# Reading a minibinder interface, replacement by replacement

An aspartate sits in a loop of the target, its negative charge ringed by arginine and lysine from an 82-residue minibinder. The target is a plastocyanin/azurin family copper-binding protein from Halovivax sp. TS33, possibly a single domain of it. Every structure and binding change here is a computed prediction, not an observation.

Target sequence: MESRRYALRTIAVAALGGIAGCQGLAGQGSTNDEVDIRAGPRGHLEYDPEELTVSVGDTVVWGFPSENHNVCCVPADSDLADLPAGTEPFASYGDGEPLETVESGETYEHTFDVPGTYVYVCTPHEGAGMTGTVEVRDPAE

Starting binder: QREFSREEMREQWRLFEEYAREEYGVDEVDDLSQEELAEAIYKFIEREFGPVRLDVKKIVKKYFMFDKKIIFRYILRKFAAQ

Computed backbone of the complex, before any changes:
Amino acid sequence: MESRRYALRTIAVAALGGIAGCQGLAGQGSTNDEVDIRAGPRGHLEYDPEELTVSVGDTVVWGFPSENHNVCCVPADSDLADLPAGTEPFASYGDGEPLETVESGETYEHTFDVPGTYVYVCTPHEGAGMTGTVEVRDPAE
Amino acid sequence: QREFSREEMREQWRLFEEYAREEYGVDEVDDLSQEELAEAIYKFIEREFGPVRLDVKKIVKKYFMFDKKIIFRYILRKFAAQ
């Protein structure tokens, strides 16, 4: 009968960067000024990231590195905008001003209190398909 | 004053697209010049709804680089809010 010996091979155990000790020290400095989503990075007609997942109660911050962008989650103002039933619409602009954009270098933020899928749009660029999604999850699920 | 439902606005846009193609000989609204877009919106609203008091030319000039559907909807809602 055949007899076998196994050599246990631990392949690349700490190959995850060869810097395994560094994760414990990755206390990054300033996260207070970080944006979560960039609208129009380098002038492209997109949100980056296009999709973001957060938890109920999280505040999402949009940065605007270029001009002529906004945030619209108002179904009355866009065919593409959508949000969970019974939630209030939100936008970076005031009521009646759906063409108003956020000045380059400024930010907009919104706190999500209701779980579900939020589809938002840049109204100046709706025809180009400049949309984004925020998925808001209940942590108890 | 009049409020347009989301469905009504879609229909008005569809009718405007057809109007632009027929009256200006373009394949799409995006093919209209700034002056043509302003004239087309003005005449379409005037024909469908009556006298237009908005400075449509000024609005179109300001926002011409934006999506034309959004410009059209903005002007129509401003007209209806008078």

That aspartate, target D79, meets binder R6, R10, K69 and R73. Binder Y63, F66, I70 and Y74 gather around target L99. Each variant is made from the parent sequence, the best binder so far, and replacements are always in the binder.

## 1. R73D+R77Q

Problem: In binder helix 4, R73 forms a salt bridge with target D79, and R77 hydrogen-bonds to the backbone of target A76. What does R73D+R77Q do?

Solution: It is predicted to improve binding and becomes the parent sequence. Neither new residue holds a steady target contact. Binder R6 shifts from target P75 to A76 and loses its backbone hydrogen bonds to S78 and D79. These contacts do not explain the gain.

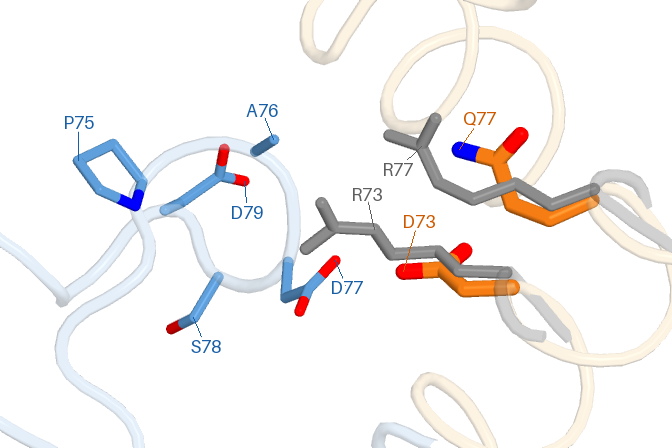
R73D+R77Q beside target P75 through D79, with old side chains gray, new ones orange and target residues blue. Dashes in these pictures mark polar contacts in a single prediction; the discussion ignores those that don't recur across predictions.

## 2. K69T+Y74K

Problem: Also in helix 4, K69 grazes target D79 and E126, while Y74 rests on target P98 and L99. How does K69T+Y74K fare?

Solution: The variant ranks far worse and cannot be placed reliably on the target. Lysine probably covers the nonpolar patch less well than a tyrosine ring, though K69T may contribute.

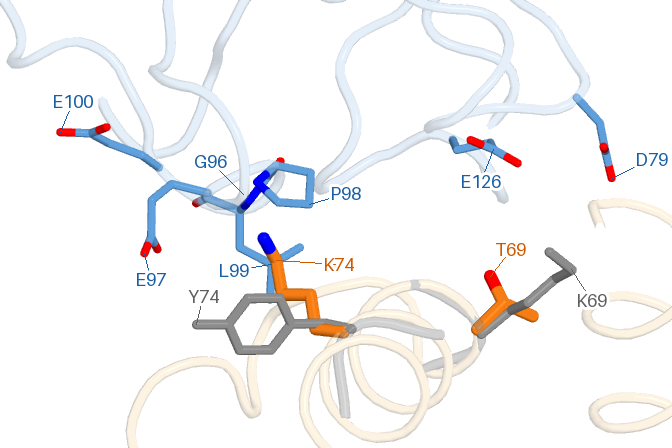
K69T+Y74K overlaid on the parent's pose, near target D79, P98, L99 and E126.

## 3. F66L

Problem: F66, in the binder loop before helix 4, nestles among target N68, L99, T101 and P124. What follows from F66L?

Solution: The modelled interface deteriorates sharply, leaving no dependable pose. Leucine is still hydrophobic, so this site appears to need the size or flat shape of the ring as well.

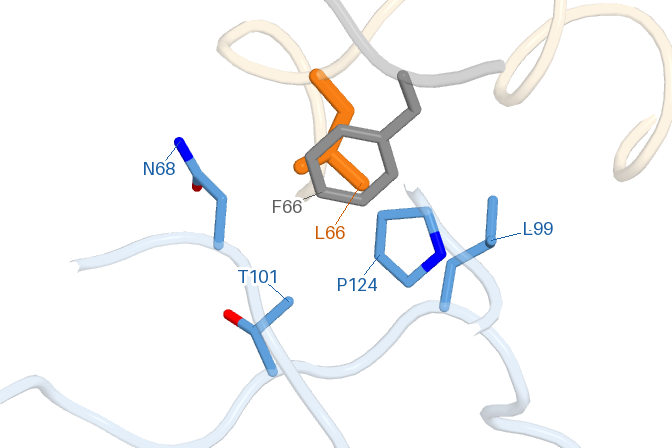
F66L among target N68, L99, T101 and P124.

## 4. F66A+Y74E

Problem: Binder F66 and Y74 both touch target L99, with F66 also reaching P124 and Y74 reaching P98. What happens with F66A+Y74E?

Solution: The pair is computed to be highly unfavorable, and the binder's position becomes uncertain. Alanine likely leaves a gap, while glutamate brings negative charge toward an already acidic target.

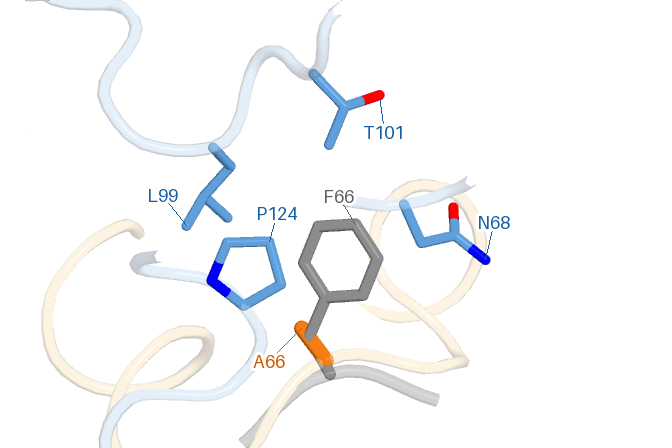
F66A overlaid on the parent's pose, with target N68, L99, T101 and P124.

## 5. D73R

Problem: Binder D73 has no lasting contact with the target. What is the effect of D73R, which restores the starting residue?

Solution: It is predicted to impair binding, so the parent sequence keeps D73. R73 regains its salt bridge to target D79, but binder R6 loses its own and returns to its earlier contacts with P75, S78 and D79. In this sequence context, the arginines may compete for one carboxylate.

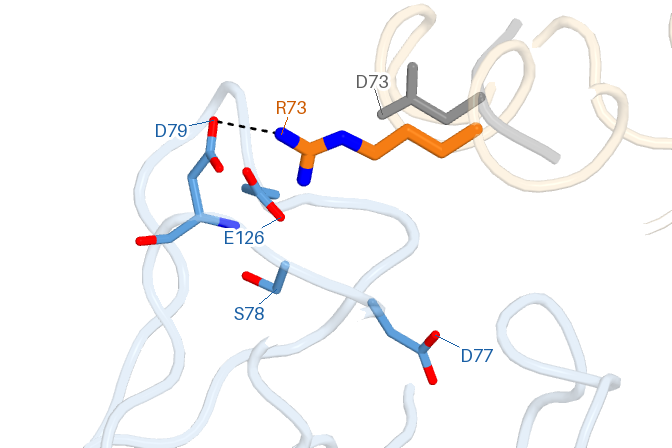
D73R near target D77, S78, D79 and E126.

## 6. I70N

Problem: I70, in binder helix 4, lies against target L99, T123 and E126. How does I70N compare?

Solution: The modelled interface improves greatly, and I70N joins the parent sequence. N70 hydrogen-bonds to target E126 and the backbone of T123. Elsewhere, binder Y74 gains a hydrogen bond to target E97, and binder R6 bonds to the A76 backbone and leans on S78. The amide probably satisfies polar groups that isoleucine can only cover.

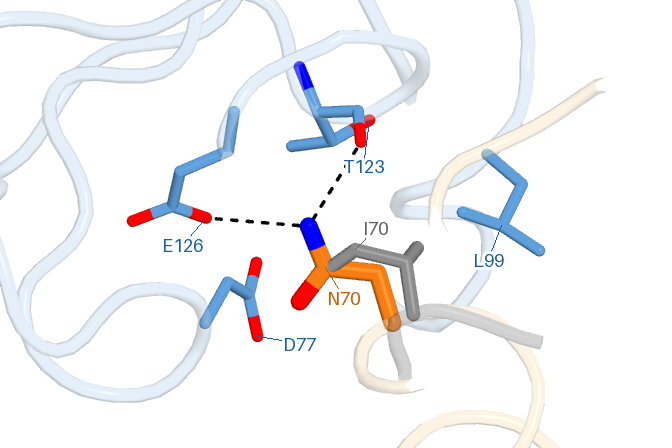
I70N with target D77, L99, T123 and E126.

## 7. N70F+Y74G

Problem: Binder N70 bonds to target T123 and E126, while Y74 bonds to target E97 and covers P98 and L99. What comes of N70F+Y74G?

Solution: This variant ranks far worse, with no trustworthy placement. Phenylalanine cannot make the amide's hydrogen bonds, and glycine removes a ring while possibly loosening helix 4. Either could be responsible.

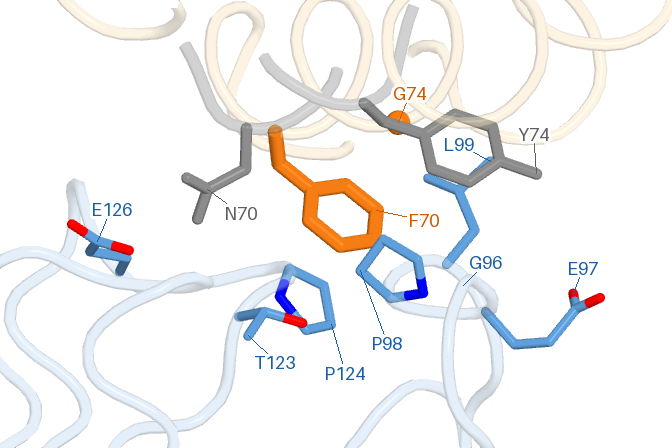
N70F+Y74G near target E97, P98, L99, T123 and E126.

## 8. R6Q+D67E

Problem: R6, in binder helix 1, contacts target A76 and S78 and pairs with D79. Binder loop residue D67 bonds backbone to backbone with target P124, and also to the G127 backbone. What does R6Q+D67E do?

Solution: It is predicted to impair binding severely, and no clear pose emerges. Glutamine lacks the charge for a salt bridge, and the longer glutamate may disturb the loop's fit.

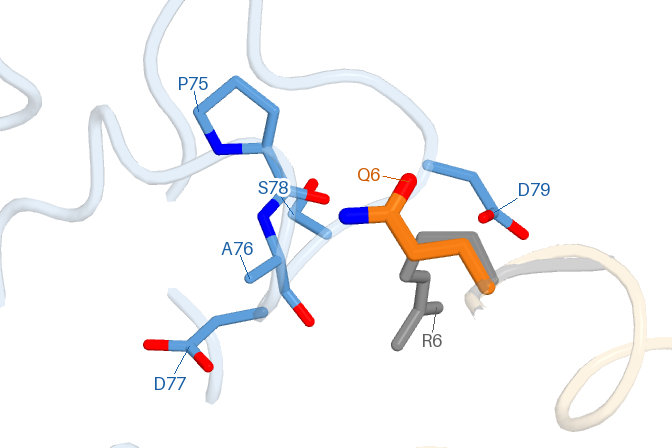
R6Q overlaid on the parent's pose, beside target P75 through D79.

## 9. K69H+N70A

Problem: Binder K69 now forms a salt bridge with target D79, and N70 bonds to target T123 and E126. Where does K69H+N70A rank?

Solution: It ranks worse. H69 makes no stable contact, A70 only brushes target L99 and T123, and binder R6 loses its A76 hydrogen bond and S78 packing. The missing polar interactions plausibly account for the decline.

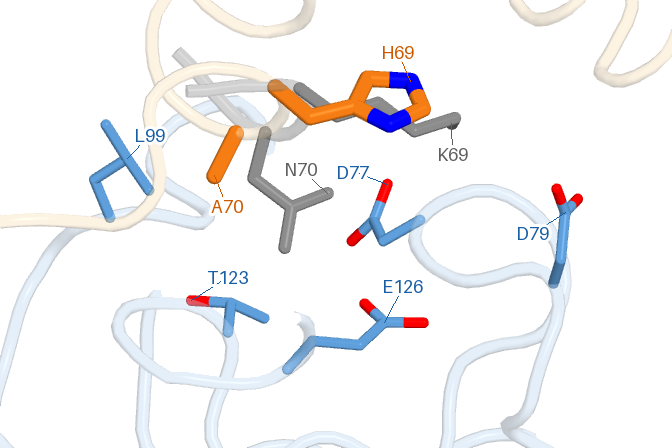
K69H+N70A with target D77, D79, L99, T123 and E126.

## 10. Y63F+Y74W

Problem: Y63, in binder helix 3, touches target L99, and Y74 engages target E97, P98 and L99. How does Y63F+Y74W fare?

Solution: The pair is computed to be unfavorable. Both rings keep their packing partners, but W74 hydrogen-bonds to the backbone of target G96 in place of E97. Tyrosine's hydroxyl may suit this edge better, although Y63F could share the cost.

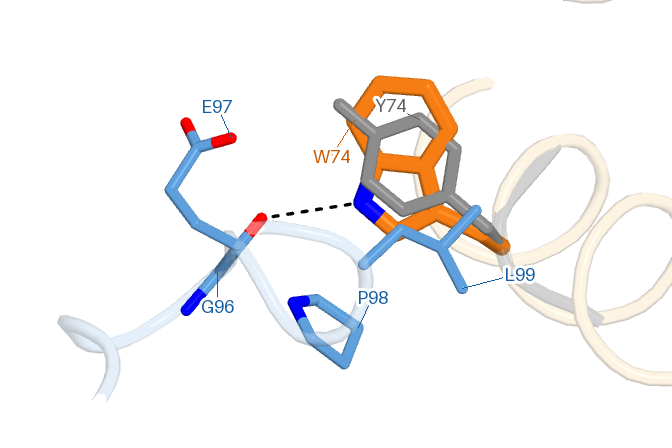
Y74W beside target G96, E97, P98 and L99.

## 11. R6T+F66L

Problem: Binder R6 meets target A76, S78 and D79, and F66 sits among target N68, L99, T101 and P124. What results from R6T+F66L?

Solution: The modelled interface deteriorates greatly, and the binder finds no convincing position. F66L has a similar effect alone in variant 3, so this reveals little about the short, uncharged threonine.

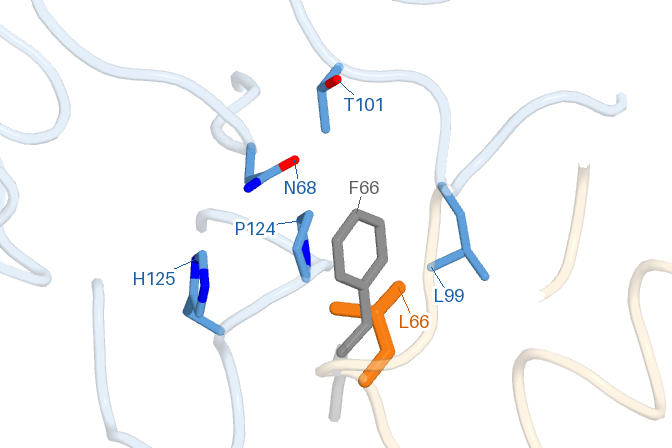
F66L with target N68, L99, T101, P124 and H125.

## 12. F66N+Y74M

Problem: The rings of binder F66 and Y74 share target L99, and Y74 also bonds to target E97. What about F66N+Y74M?

Solution: The variant ranks far worse, with its docking unresolved. Asparagine is probably too small and polar to replace phenylalanine, and methionine offers neither a ring nor a hydroxyl.

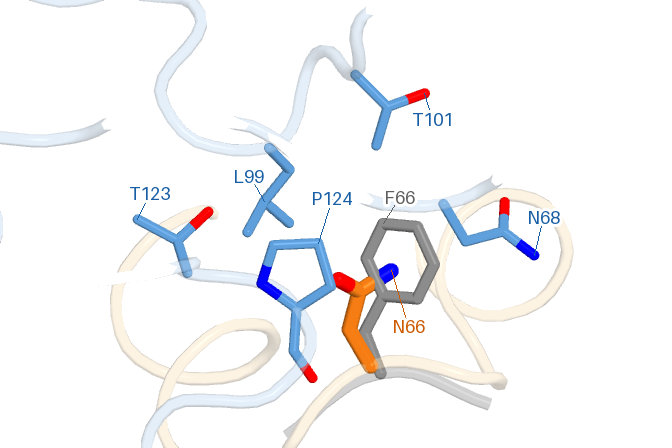
F66N overlaid on the parent's pose, near target N68, L99, T101, T123 and P124.

## 13. Y63W+F66T

Problem: Binder Y63 rests on target L99, which F66 touches along with target N68, T101 and P124. What does Y63W+F66T bring?

Solution: These replacements are computed to be strongly unfavorable and yield no reliable complex. Losing the F66 ring may be enough to explain this, leaving the effect of the bulkier tryptophan unknown.

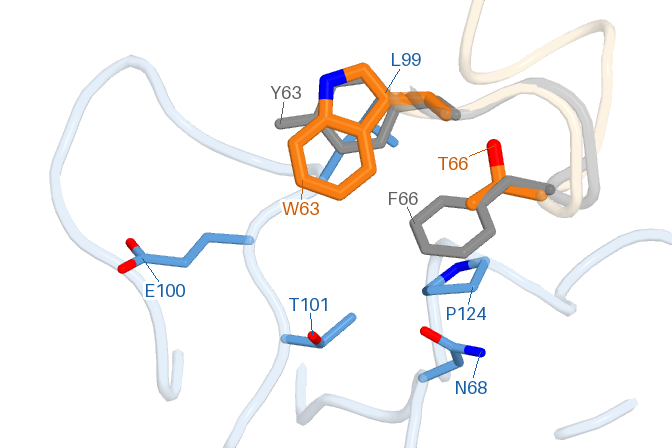
Y63W+F66T overlaid on the parent's pose, with target N68, L99, E100, T101 and P124.

## 14. F66M+Y74D

Problem: Binder F66 spans target L99 and P124, while Y74 lies along target E97, P98 and L99. How does F66M+Y74D compare?

Solution: It is predicted to impair binding greatly, and the pose is uncertain. Flexible methionine may imitate a rigid ring poorly, and aspartate could repel target E97.

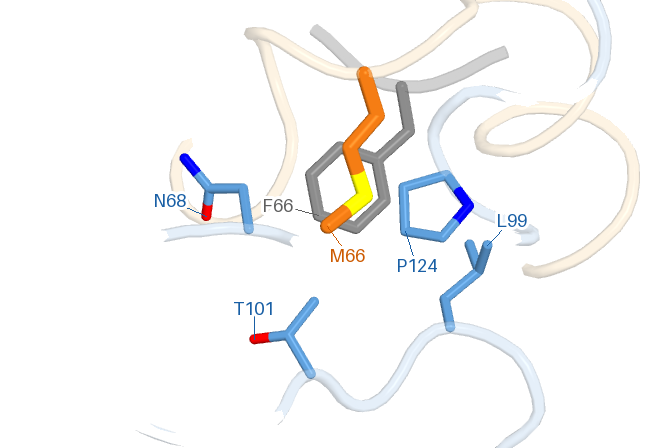
F66M among target N68, L99, T101 and P124.

## 15. D73R+Q77N

Problem: Neither D73 nor Q77, both in binder helix 4, touches the target consistently. What happens with D73R+Q77N?

Solution: The pair ranks better and is carried into the parent sequence. R73 forms a salt bridge with target D79 and lies against D77 and S78, while binder N77 makes no steady contact. Binder R6 leaves target A76, settling on P75 and bonding to the P75 and S78 backbones. Since D73R alone ranks worse in variant 5, its value seems to depend on context, perhaps on binder N70, N77 or both.

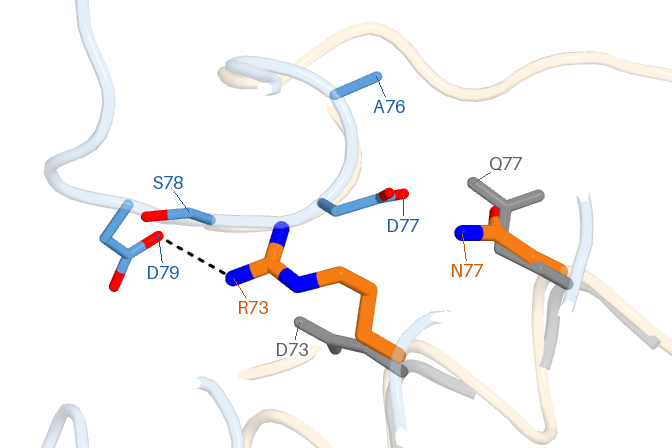
D73R+Q77N beside target A76, D77, S78 and D79.

## 16. D67T+R73F

Problem: Binder D67 bonds to the backbones of target P124 and G127, and R73 engages target D77, S78 and D79. What follows from D67T+R73F?

Solution: The modelled interface deteriorates sharply, with no credible placement. Threonine may disrupt the loop's hydrogen bonds, and phenylalanine cannot pair with a carboxylate. Their effects cannot be separated here.

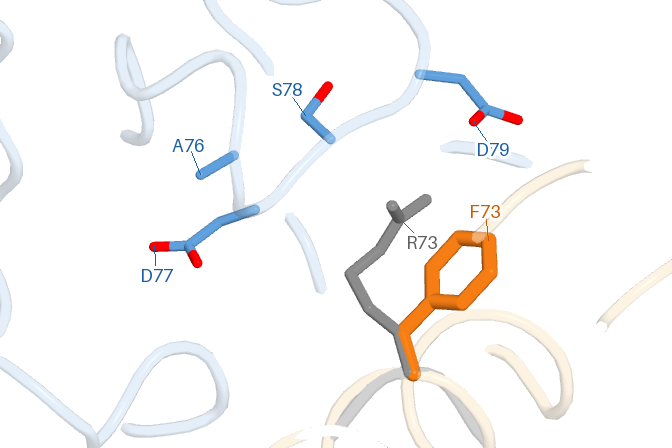
R73F overlaid on the parent's pose, near target A76, D77, S78 and D79.

## What this target wants from a binder

Variant 15 is the best design, ranking far better than the start with a confidently predicted interface. Because position 73 returns to arginine, its net change is I70N+R77N.

Final binder: QREFSREEMREQWRLFEEYAREEYGVDEVDDLSQEELAEAIYKFIEREFGPVRLDVKKIVKKYFMFDKKNIFRYILNKFAAQ

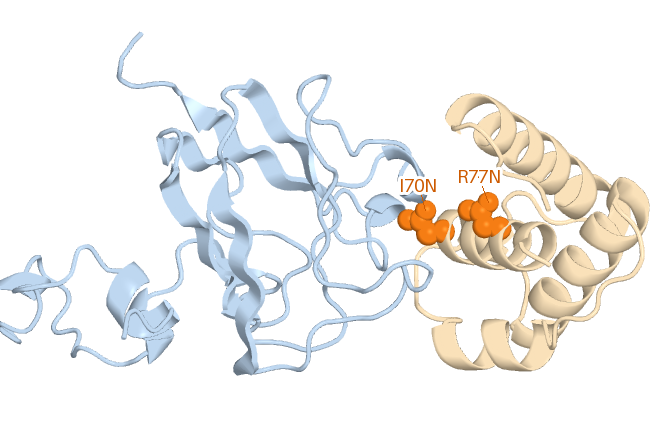
The whole final complex, with the target pale blue, the binder pale orange and side chains that differ from the start as orange spheres.

The predictions favor aromatic side chains around target L99: binder Y63, F66 and Y74. The case for F66 is clearest, since even leucine alone ranks far worse. Y63 and Y74 change only alongside other replacements, so their support is less direct.

Beside that cluster, the predictions favor asparagine at binder position 70, hydrogen-bonding to target T123 and E126. They also support keeping binder D67 against the target backbone, though it is never changed alone.

Around target D79, the best design places positive side chains at binder positions 6, 10, 69 and 73, and binder K78 pairs with target E97. An added salt bridge is no guarantee of a predicted gain, as position 73 shows, and binder position 77 appears to need no direct contact.

The computed results argue against removing the rings at binder positions 66 and 74, placing a nonpolar side chain at 70, or giving up the positive charges at 6 and 69, although those charges are only removed in paired replacements.